Interviewer: The target is a DUF2479 domain-containing protein from Tannerella: MSKQYLQKRSDAKFRISITDSAGRPVDPSKCDLRFDFYTSRSRRIKIERKANEPFPPGMSIDGQQVVVALDAPAFTEGTLYVRFRTRVHDTAFPDGYYDISSGEIDTNIEVVD

The starting minibinder is: GKVPLDETERNGVQILEAEFDERHNRFIVRILATNGARDRVADRLRAHGVPFFLVKISLEELGGEPFPNQFQFRLKNATLEELREVVRDLLQ

Structure prediction before any mutation:
Amino acid sequence: MSKQYLQKRSDAKFRISITDSAGRPVDPSKCDLRFDFYTSRSRRIKIERKANEPFPPGMSIDGQQVVVALDAPAFTEGTLYVRFRTRVHDTAFPDGYYDISSGEIDTNIEVVD
Amino acid sequence: GKVPLDETERNGVQILEAEFDERHNRFIVRILATNGARDRVADRLRAHGVPFFLVKISLEELGGEPFPNQFQFRLKNATLEELREVVRDLLQ
Repeated sequence: MSKQYLQKRSDAKFRISITDSAGRPVDPSKCDLRFDFYTSRSRRIKIERKANEPFPPGMSIDGQQVVVALDAPAFTEGTLYVRFRTRVHDTAFPDGYYDISSGEIDTNIEVVD
Repeated sequence: GKVPLDETERNGVQILEAEFDERHNRFIVRILATNGARDRVADRLRAHGVPFFLVKISLEELGGEPFPNQFQFRLKNATLEELREVVRDLLQ
């Protein structure tokens, strides 16, 4: 993939989808969702939502994707990273859920001036 | 804790992390796959009967192309050698 560029303080809209083993989209309204967006020297922009609670400003669902719209985020220059943590609630599991955690994802986006 | 694997990257597949969760007696493995390897990884995990999630993230301003093809799978009540067999197959 070619490296992509994002101007500092530009609006940024991310789309996140989660698909299970059968190729079906996971319903994000039934998930606890947490996203951290950051560059190496910026504060992390943290956005989270508990299952069945209202979505916070900037987070919504569109066609089974989670949309996270960041309004002119104050990233410093550098590689943009994302971490997500999600808890998929499903009574078929003994604990009533299972966890998905990404670790640090290099988005291949460079924040530039 | 961290799990020792023999080979971690080949043919468009990279094992980002493998850990053993003692509390649930399971391995948790995260994989990054190129677009060309994505369907192959999914098919092989299905063939092993291994449940997984595929996560895609994209930035809409850049045409919406997904950046990572990240898989996370769990292998419960398995030996290290059983995990290594699955990983070797994914890397082929």

Designer: The structures here are modelled, and every effect on binding is predicted from them rather than measured.

Interviewer: Does L54Q improve this binder's affinity for the target?

Designer: No, predicted affinity is steady. Binder Leu54, in the third strand, makes a backbone hydrogen bond with target Thr19, and glutamine keeps it. Binder Pro68 loses contact with target Ile105 at no evident cost. The starting sequence remains the best design so far.

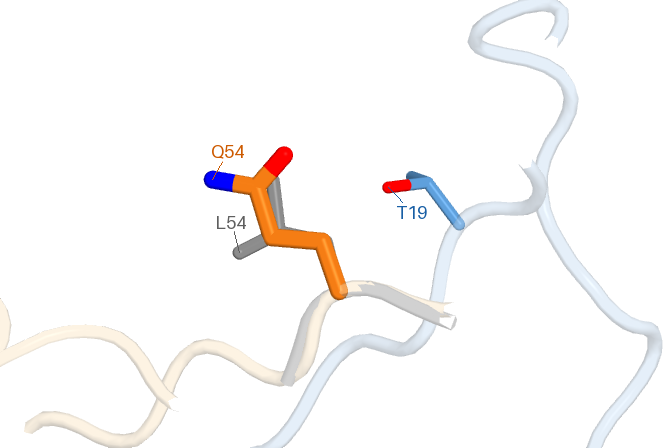
L54Q is shown beside target Thr19, with the old side chain gray, the new one orange and the target blue. These views use one predicted model apiece and draw its polar contacts as dashes; a bond that most other predictions lack is treated as absent in the text.

Interviewer: Should F52R be avoided?

Designer: Yes, predicted binding drops sharply. Binder Phe52, in the third strand, rests against target Ser21 and pairs with its backbone. With arginine, the binder cannot be placed reliably, so there are no new contacts to compare. A flexible, charged side chain may support this end of the strand less well than a ring. Phe52 stays.

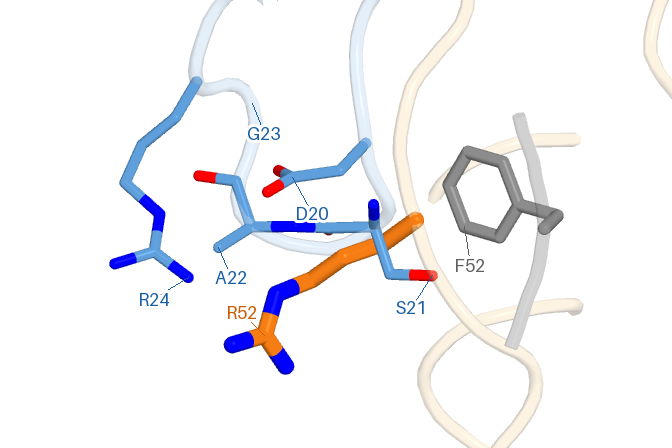
F52R is laid onto the earlier design's pose, near target Asp20, Ser21 and Arg24.

Interviewer: Would you expect R30H with L59D to loosen the binder's hold?

Designer: Yes, the modelled hold loosens, so neither is kept. Binder Leu59, in the third strand, touches target Ala12, Lys13, Phe14 and Ile109, while aspartate retains only Ile109. In the second strand, His30 keeps arginine's contact with target Ser102 and adds a hydrogen bond to the Ser101 backbone. Placing a charge in leucine's largely nonpolar site is a plausible cause, but the trial doesn't separate the changes.

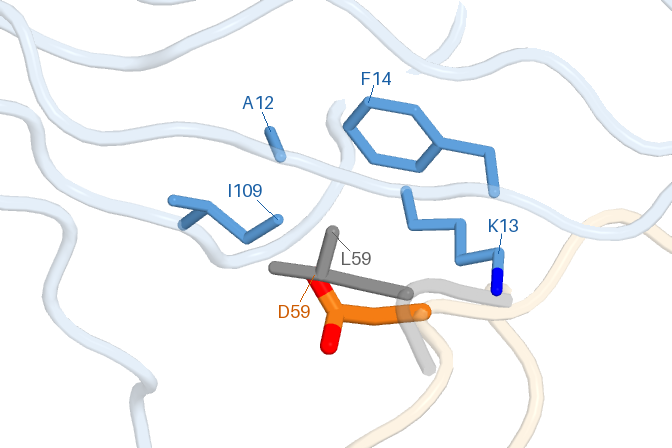
L59D is shown with target Ala12, Lys13, Phe14 and Ile109.

Interviewer: True or false: F67R would cost the binder some binding.

Designer: True, a loss is predicted. Binder Phe67, in the fourth strand, lies against target Thr107 and Ile109. Arginine leaves both for target Met1, which suggests that this uncharged patch suits a ring better. Phe67 stays.

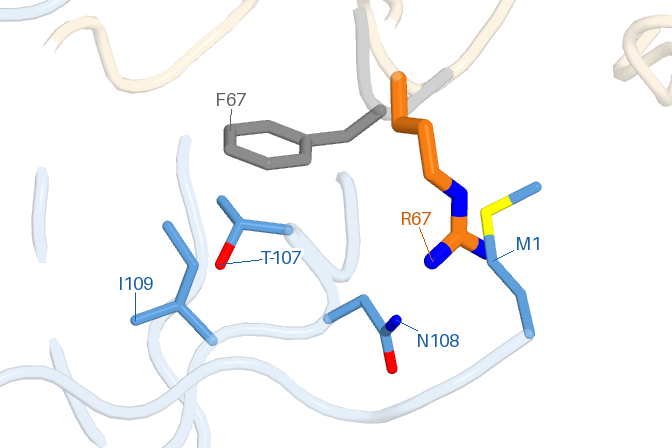
F67R is shown with target Met1, Thr107 and Ile109.

Interviewer: What outcome would you anticipate from R30N?

Designer: A predicted improvement. Binder Arg30 leans on target Ser102, whereas asparagine only grazes Ser101 and Gly103. Binder Pro68 gains contact with target Thr107, and binder Arg74 replaces Gln72 in bonding to the backbone of target Asp99. The smaller, neutral side chain may let its neighbours settle better. R30N joins the best design so far.

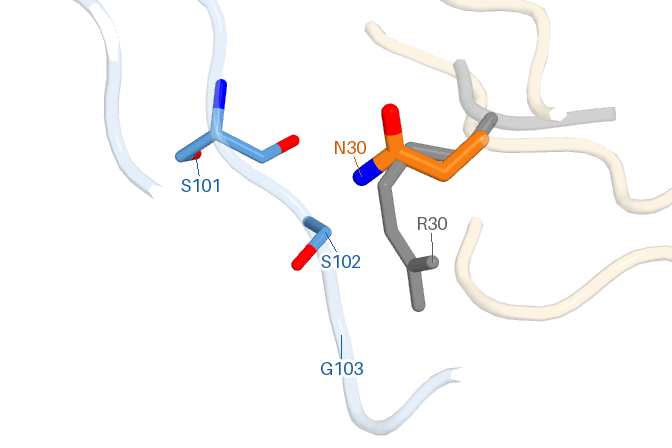
R30N is shown with target Ser101, Ser102 and Gly103.

Interviewer: Up, down or flat: binding after E61D?

Designer: Down, by prediction. Binder Glu61, in the loop after the third strand, touches target Ala12 and Lys13 and hydrogen-bonds to the Lys13 backbone. Aspartate has the same charge but holds no lasting contact, probably because it is one carbon shorter. Glu61 stays.

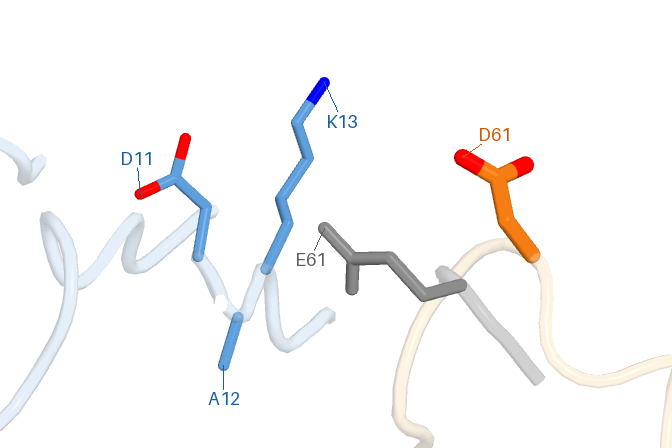
E61D is shown with target Asp11, Ala12 and Lys13.

Interviewer: Tell me whether F53N with S58D improves affinity.

Designer: No, predicted affinity drops, and both are set aside. Binder Phe53, in the third strand, spans target Ile18, Asp20, Val26, Tyr98 and Ile100. Asparagine keeps only the last two, while hydrogen-bonding to Tyr98 and the Thr19 backbone. Binder Asp58 preserves serine's backbone pairing with target Arg15. The new bonds may not repay the lost hydrophobic packing, though either change could contribute.

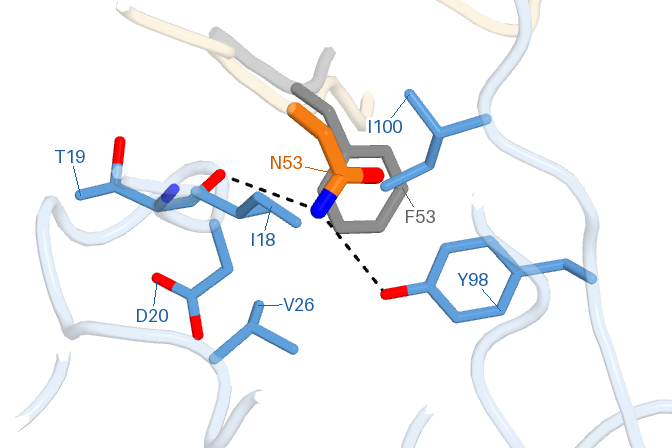
F53N is shown with target Ile18, Thr19, Asp20, Val26, Tyr98 and Ile100.

Interviewer: Should E61R be avoided?

Designer: Yes, computed binding falls. Arginine gives up glutamate's contacts with target Ala12 and Lys13 and merely brushes Leu6, while binder Leu62 loses its backbone bond to target Gln4 and its contact with Ile109. Since aspartate also falls short, the position seems to need both reach and a hydrogen-bond acceptor. Glu61 stays.

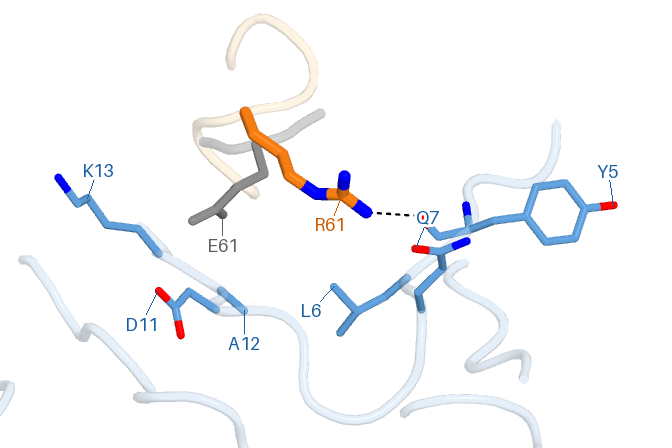
E61R is shown with target Leu6, Ala12 and Lys13.

Interviewer: Would you expect F52K to loosen the hold?

Designer: Yes, the predicted hold is far weaker. Where phenylalanine sits against target Ser21, lysine yields no trustworthy arrangement of the complex. Both positive replacements fare alike, but they can't tell us whether the added charge or the missing ring is responsible. Binder Phe52 stays.

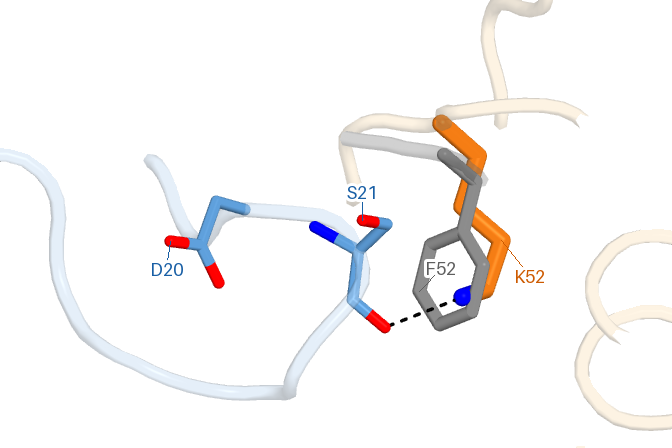
F52K is shown with target Asp20 and Ser21.

Interviewer: True or false: S58D with F67P would cost some binding.

Designer: True, and the predicted loss is large. Binder Asp58 again keeps the backbone pairing with target Arg15. Binder Phe67 only skims target Met1 and Thr107 in this design, and proline makes no stable contact. Binder Glu61 also trades its bond to the backbone of target Lys13 for a salt bridge. Proline lacks an amide hydrogen and may distort the fourth strand, but its effect isn't isolated. Neither change is kept.

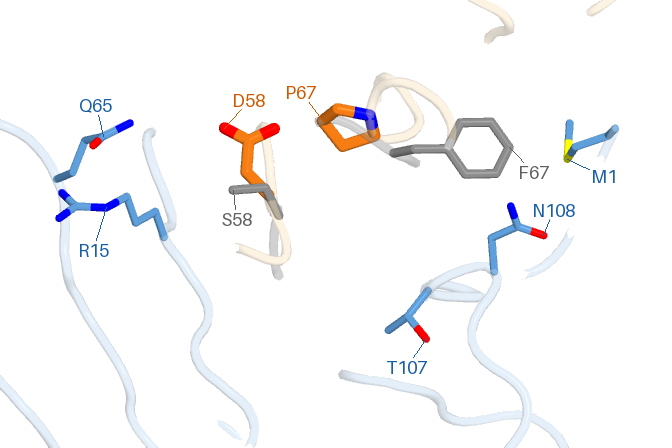
S58D and F67P are shown with target Met1, Arg15 and Thr107.

Interviewer: What would you anticipate for binding with L54S?

Designer: A steep predicted decline. Serine keeps leucine's backbone bond with target Thr19. Elsewhere, binder Pro68 leaves target Thr107, binder Gln70 loses its bond to target Ser101, and binder Glu65 meets target Met1. These small shifts don't readily explain so large a drop. Leu54 stays.

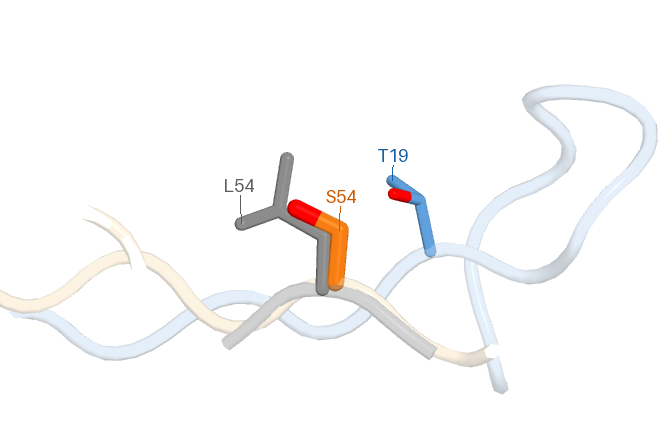
L54S is shown with target Thr19.

Interviewer: Up, down or flat: binding after Q70F?

Designer: Up, in the prediction. Binder Gln70, in the fourth strand, touches target Phe84, Ser102 and Ile105 and hydrogen-bonds to the Ser101 backbone. Phenylalanine gives up that bond, keeps the other contacts and adds target Ile100. An aromatic ring probably suits this mostly hydrophobic patch better than an amide. The best design so far now carries R30N and Q70F.

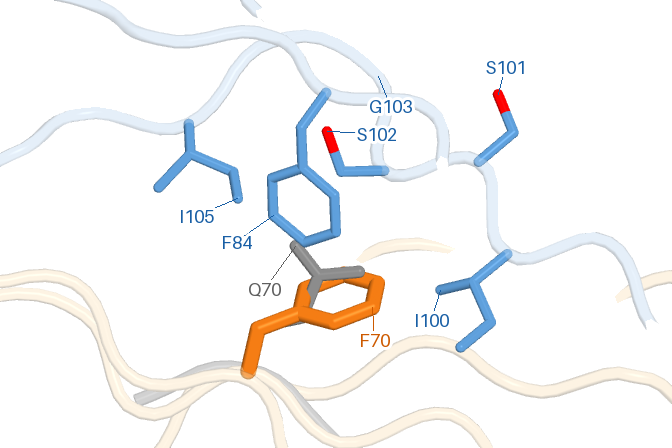
Q70F is shown with target Phe84, Ile100, Ser102 and Ile105.

Interviewer: Does F67H improve affinity?

Designer: No, computed affinity is about the same. Binder Phe67 now contacts target Phe14, Thr107 and Ile109, while histidine contacts Gln4 and Ile109. Keeping a flat ring against Ile109 may be enough, which the earlier arginine and proline don't provide. Phe67 stays.

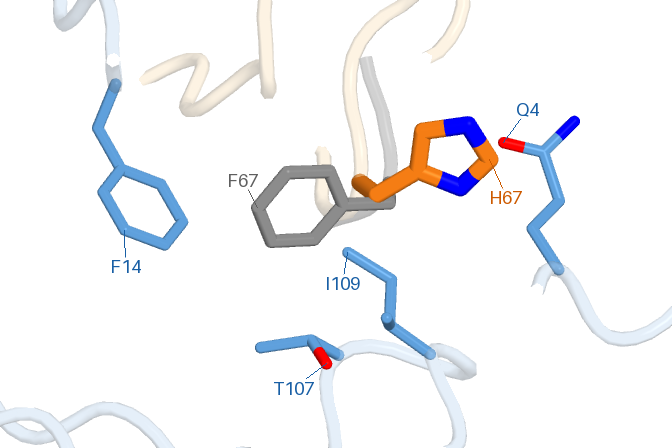
F67H is shown with target Gln4, Phe14, Thr107 and Ile109.

Interviewer: Should P68V with F73A be avoided?

Designer: No, the pair boosts predicted binding. Both sit in the binder's fourth strand. Valine touches target Ile105 as proline does, and neither phenylalanine nor alanine at binder position 73 has a lasting target contact. Elsewhere, binder Arg26 meets target Tyr98, binder Phe53 reaches target Val88, and binder Gln72 bonds to target Ser101, while binder Arg74 loses its hydrogen bonds. Valine favors strands and may help this one settle, but the credit belongs to the pair. Both join the best design so far.

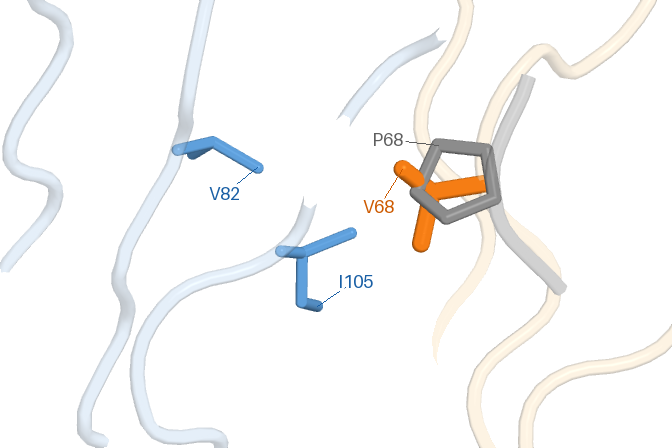
P68V is shown with target Val82 and Ile105.

Interviewer: Would you expect R74Y to loosen the hold?

Designer: No, the modelled hold is essentially unchanged. Binder Arg74, in the fourth strand, lies against target Tyr98. Tyrosine does too, and adds target Phe93. Either flat group seems able to cover this aromatic surface, and Arg74 stays.

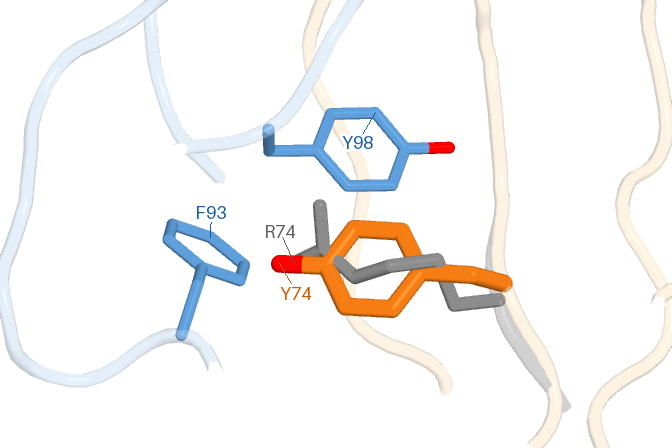
R74Y is shown with target Phe93 and Tyr98.

Interviewer: True or false: I57Y would cost some binding.

Designer: False; predicted binding is retained. Binder Ile57, in the third strand, sits among target Phe14, Ile16, Val82 and Phe84. Tyrosine exchanges Phe14 for Phe37 and keeps the rest, so this hydrophobic site apparently has room for a ring without rewarding it. Ile57 stays.

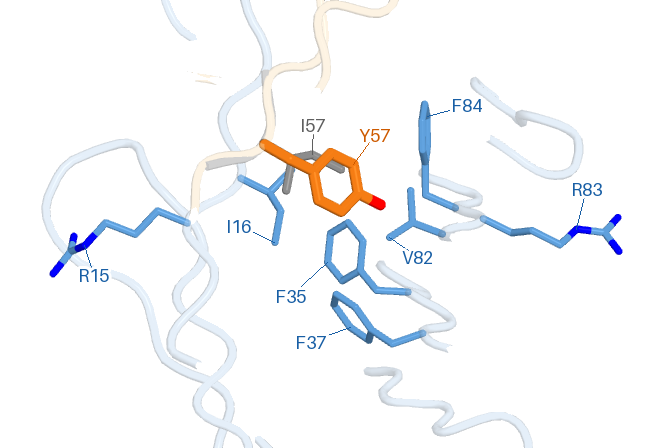
I57Y is shown with target Ile16, Phe37, Val82 and Phe84.

Interviewer: What would you anticipate from L54S on the present design?

Designer: Essentially no change in predicted binding. The backbone bond with target Thr19 persists, and no other contacts shift. The same change is very costly before Q70F, P68V and F73A are in place, so these may make the interface more tolerant, although the contacts don't show how. Leu54 stays.

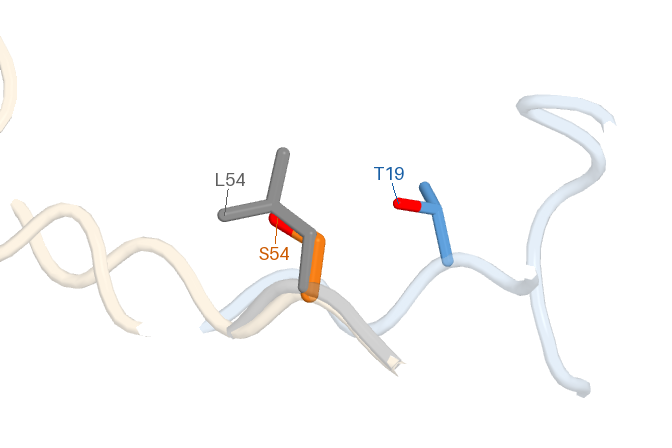
L54S is shown beside target Thr19.

Interviewer: Up, down or flat: binding after I57M?

Designer: Flat, as computed. Methionine keeps isoleucine's contacts with target Ile16, Val82 and Phe84 and swaps Phe14 for Phe35. Together with tyrosine, it suggests that nonpolar bulk matters more here than exact shape. Binder Ile57 stays.

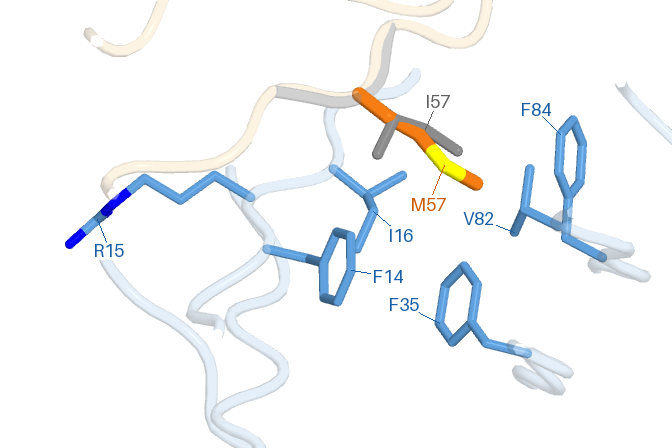
I57M is shown with target Phe14, Ile16, Phe35, Val82 and Phe84.

Interviewer: Tell me whether V55H with K56Y improves affinity.

Designer: No, predicted affinity is steady. In the third strand, binder Val55 touches target Ile18 and Phe84. Histidine keeps both, reaches target Ile100 and hydrogen-bonds to Thr86. Binder Tyr56 retains lysine's backbone pairing with target Ser17 and also rests against it. The cost of burying a polar ring may offset the added contacts, but the separate effects are unknown. Neither is kept.

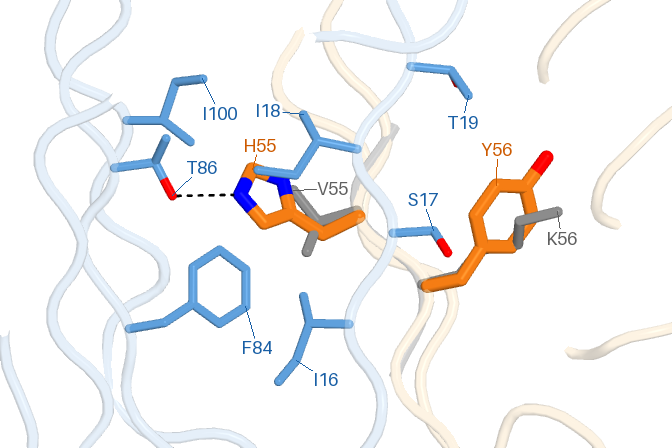
V55H and K56Y are shown with target Ser17, Ile18, Phe84, Thr86 and Ile100.

Interviewer: Which design is best overall?

Designer: The one carrying R30N, P68V, Q70F and F73A. It is predicted to bind far better than the start, with a confidently modelled interface. Its sequence is: GKVPLDETERNGVQILEAEFDERHNRFIVNILATNGARDRVADRLRAHGVPFFLVKISLEELGGEPFVNFFQARLKNATLEELREVVRDLLQ

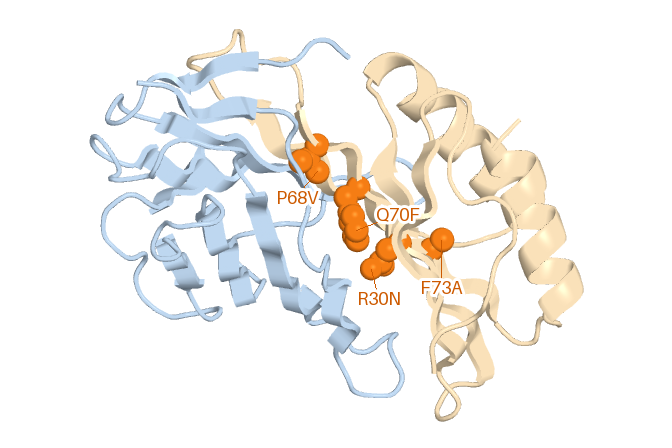
The whole final complex is shown with the target pale blue, the binder pale orange and the side chains that differ from the start as orange spheres.

Interviewer: What does this target want from a binder?

Designer: The predictions favor a binder strand, running from Phe52 into the loop at Glu60, that pairs backbone to backbone with the target from Ser21 to Lys13. Along it, binder Phe53, Val55, Ile57 and Leu59 cover a hydrophobic surface that includes target Phe14, Ile16, Ile18, Phe84 and Tyr98. Binder position 57 also accepts methionine or tyrosine. In the loop, Glu60 forms salt bridges with target Lys13 and Arg15, and Glu61 has the length to reach the backbone of target Lys13.

On the binder's fourth strand, they favor a ring at 67 against target Ile109, phenylalanine at 70 among target Phe84, Ile100 and Ile105, and Val68 together with Ala73. Position 74 takes arginine or tyrosine, and in the second strand asparagine is preferred to arginine at 30.

They argue against arginine or lysine at binder position 52, aspartate or arginine at 61, and arginine at 67. Binder Asn53, Asp58, Asp59 and Pro67 are suspect, though each appears only in paired changes, and Ser54 is risky because its effect depends on the rest of the design. Extra contacts alone don't ensure better predicted binding, so the favored approach is to preserve the strand pairing and match hydrophobic side chains to the target's hydrophobic patches.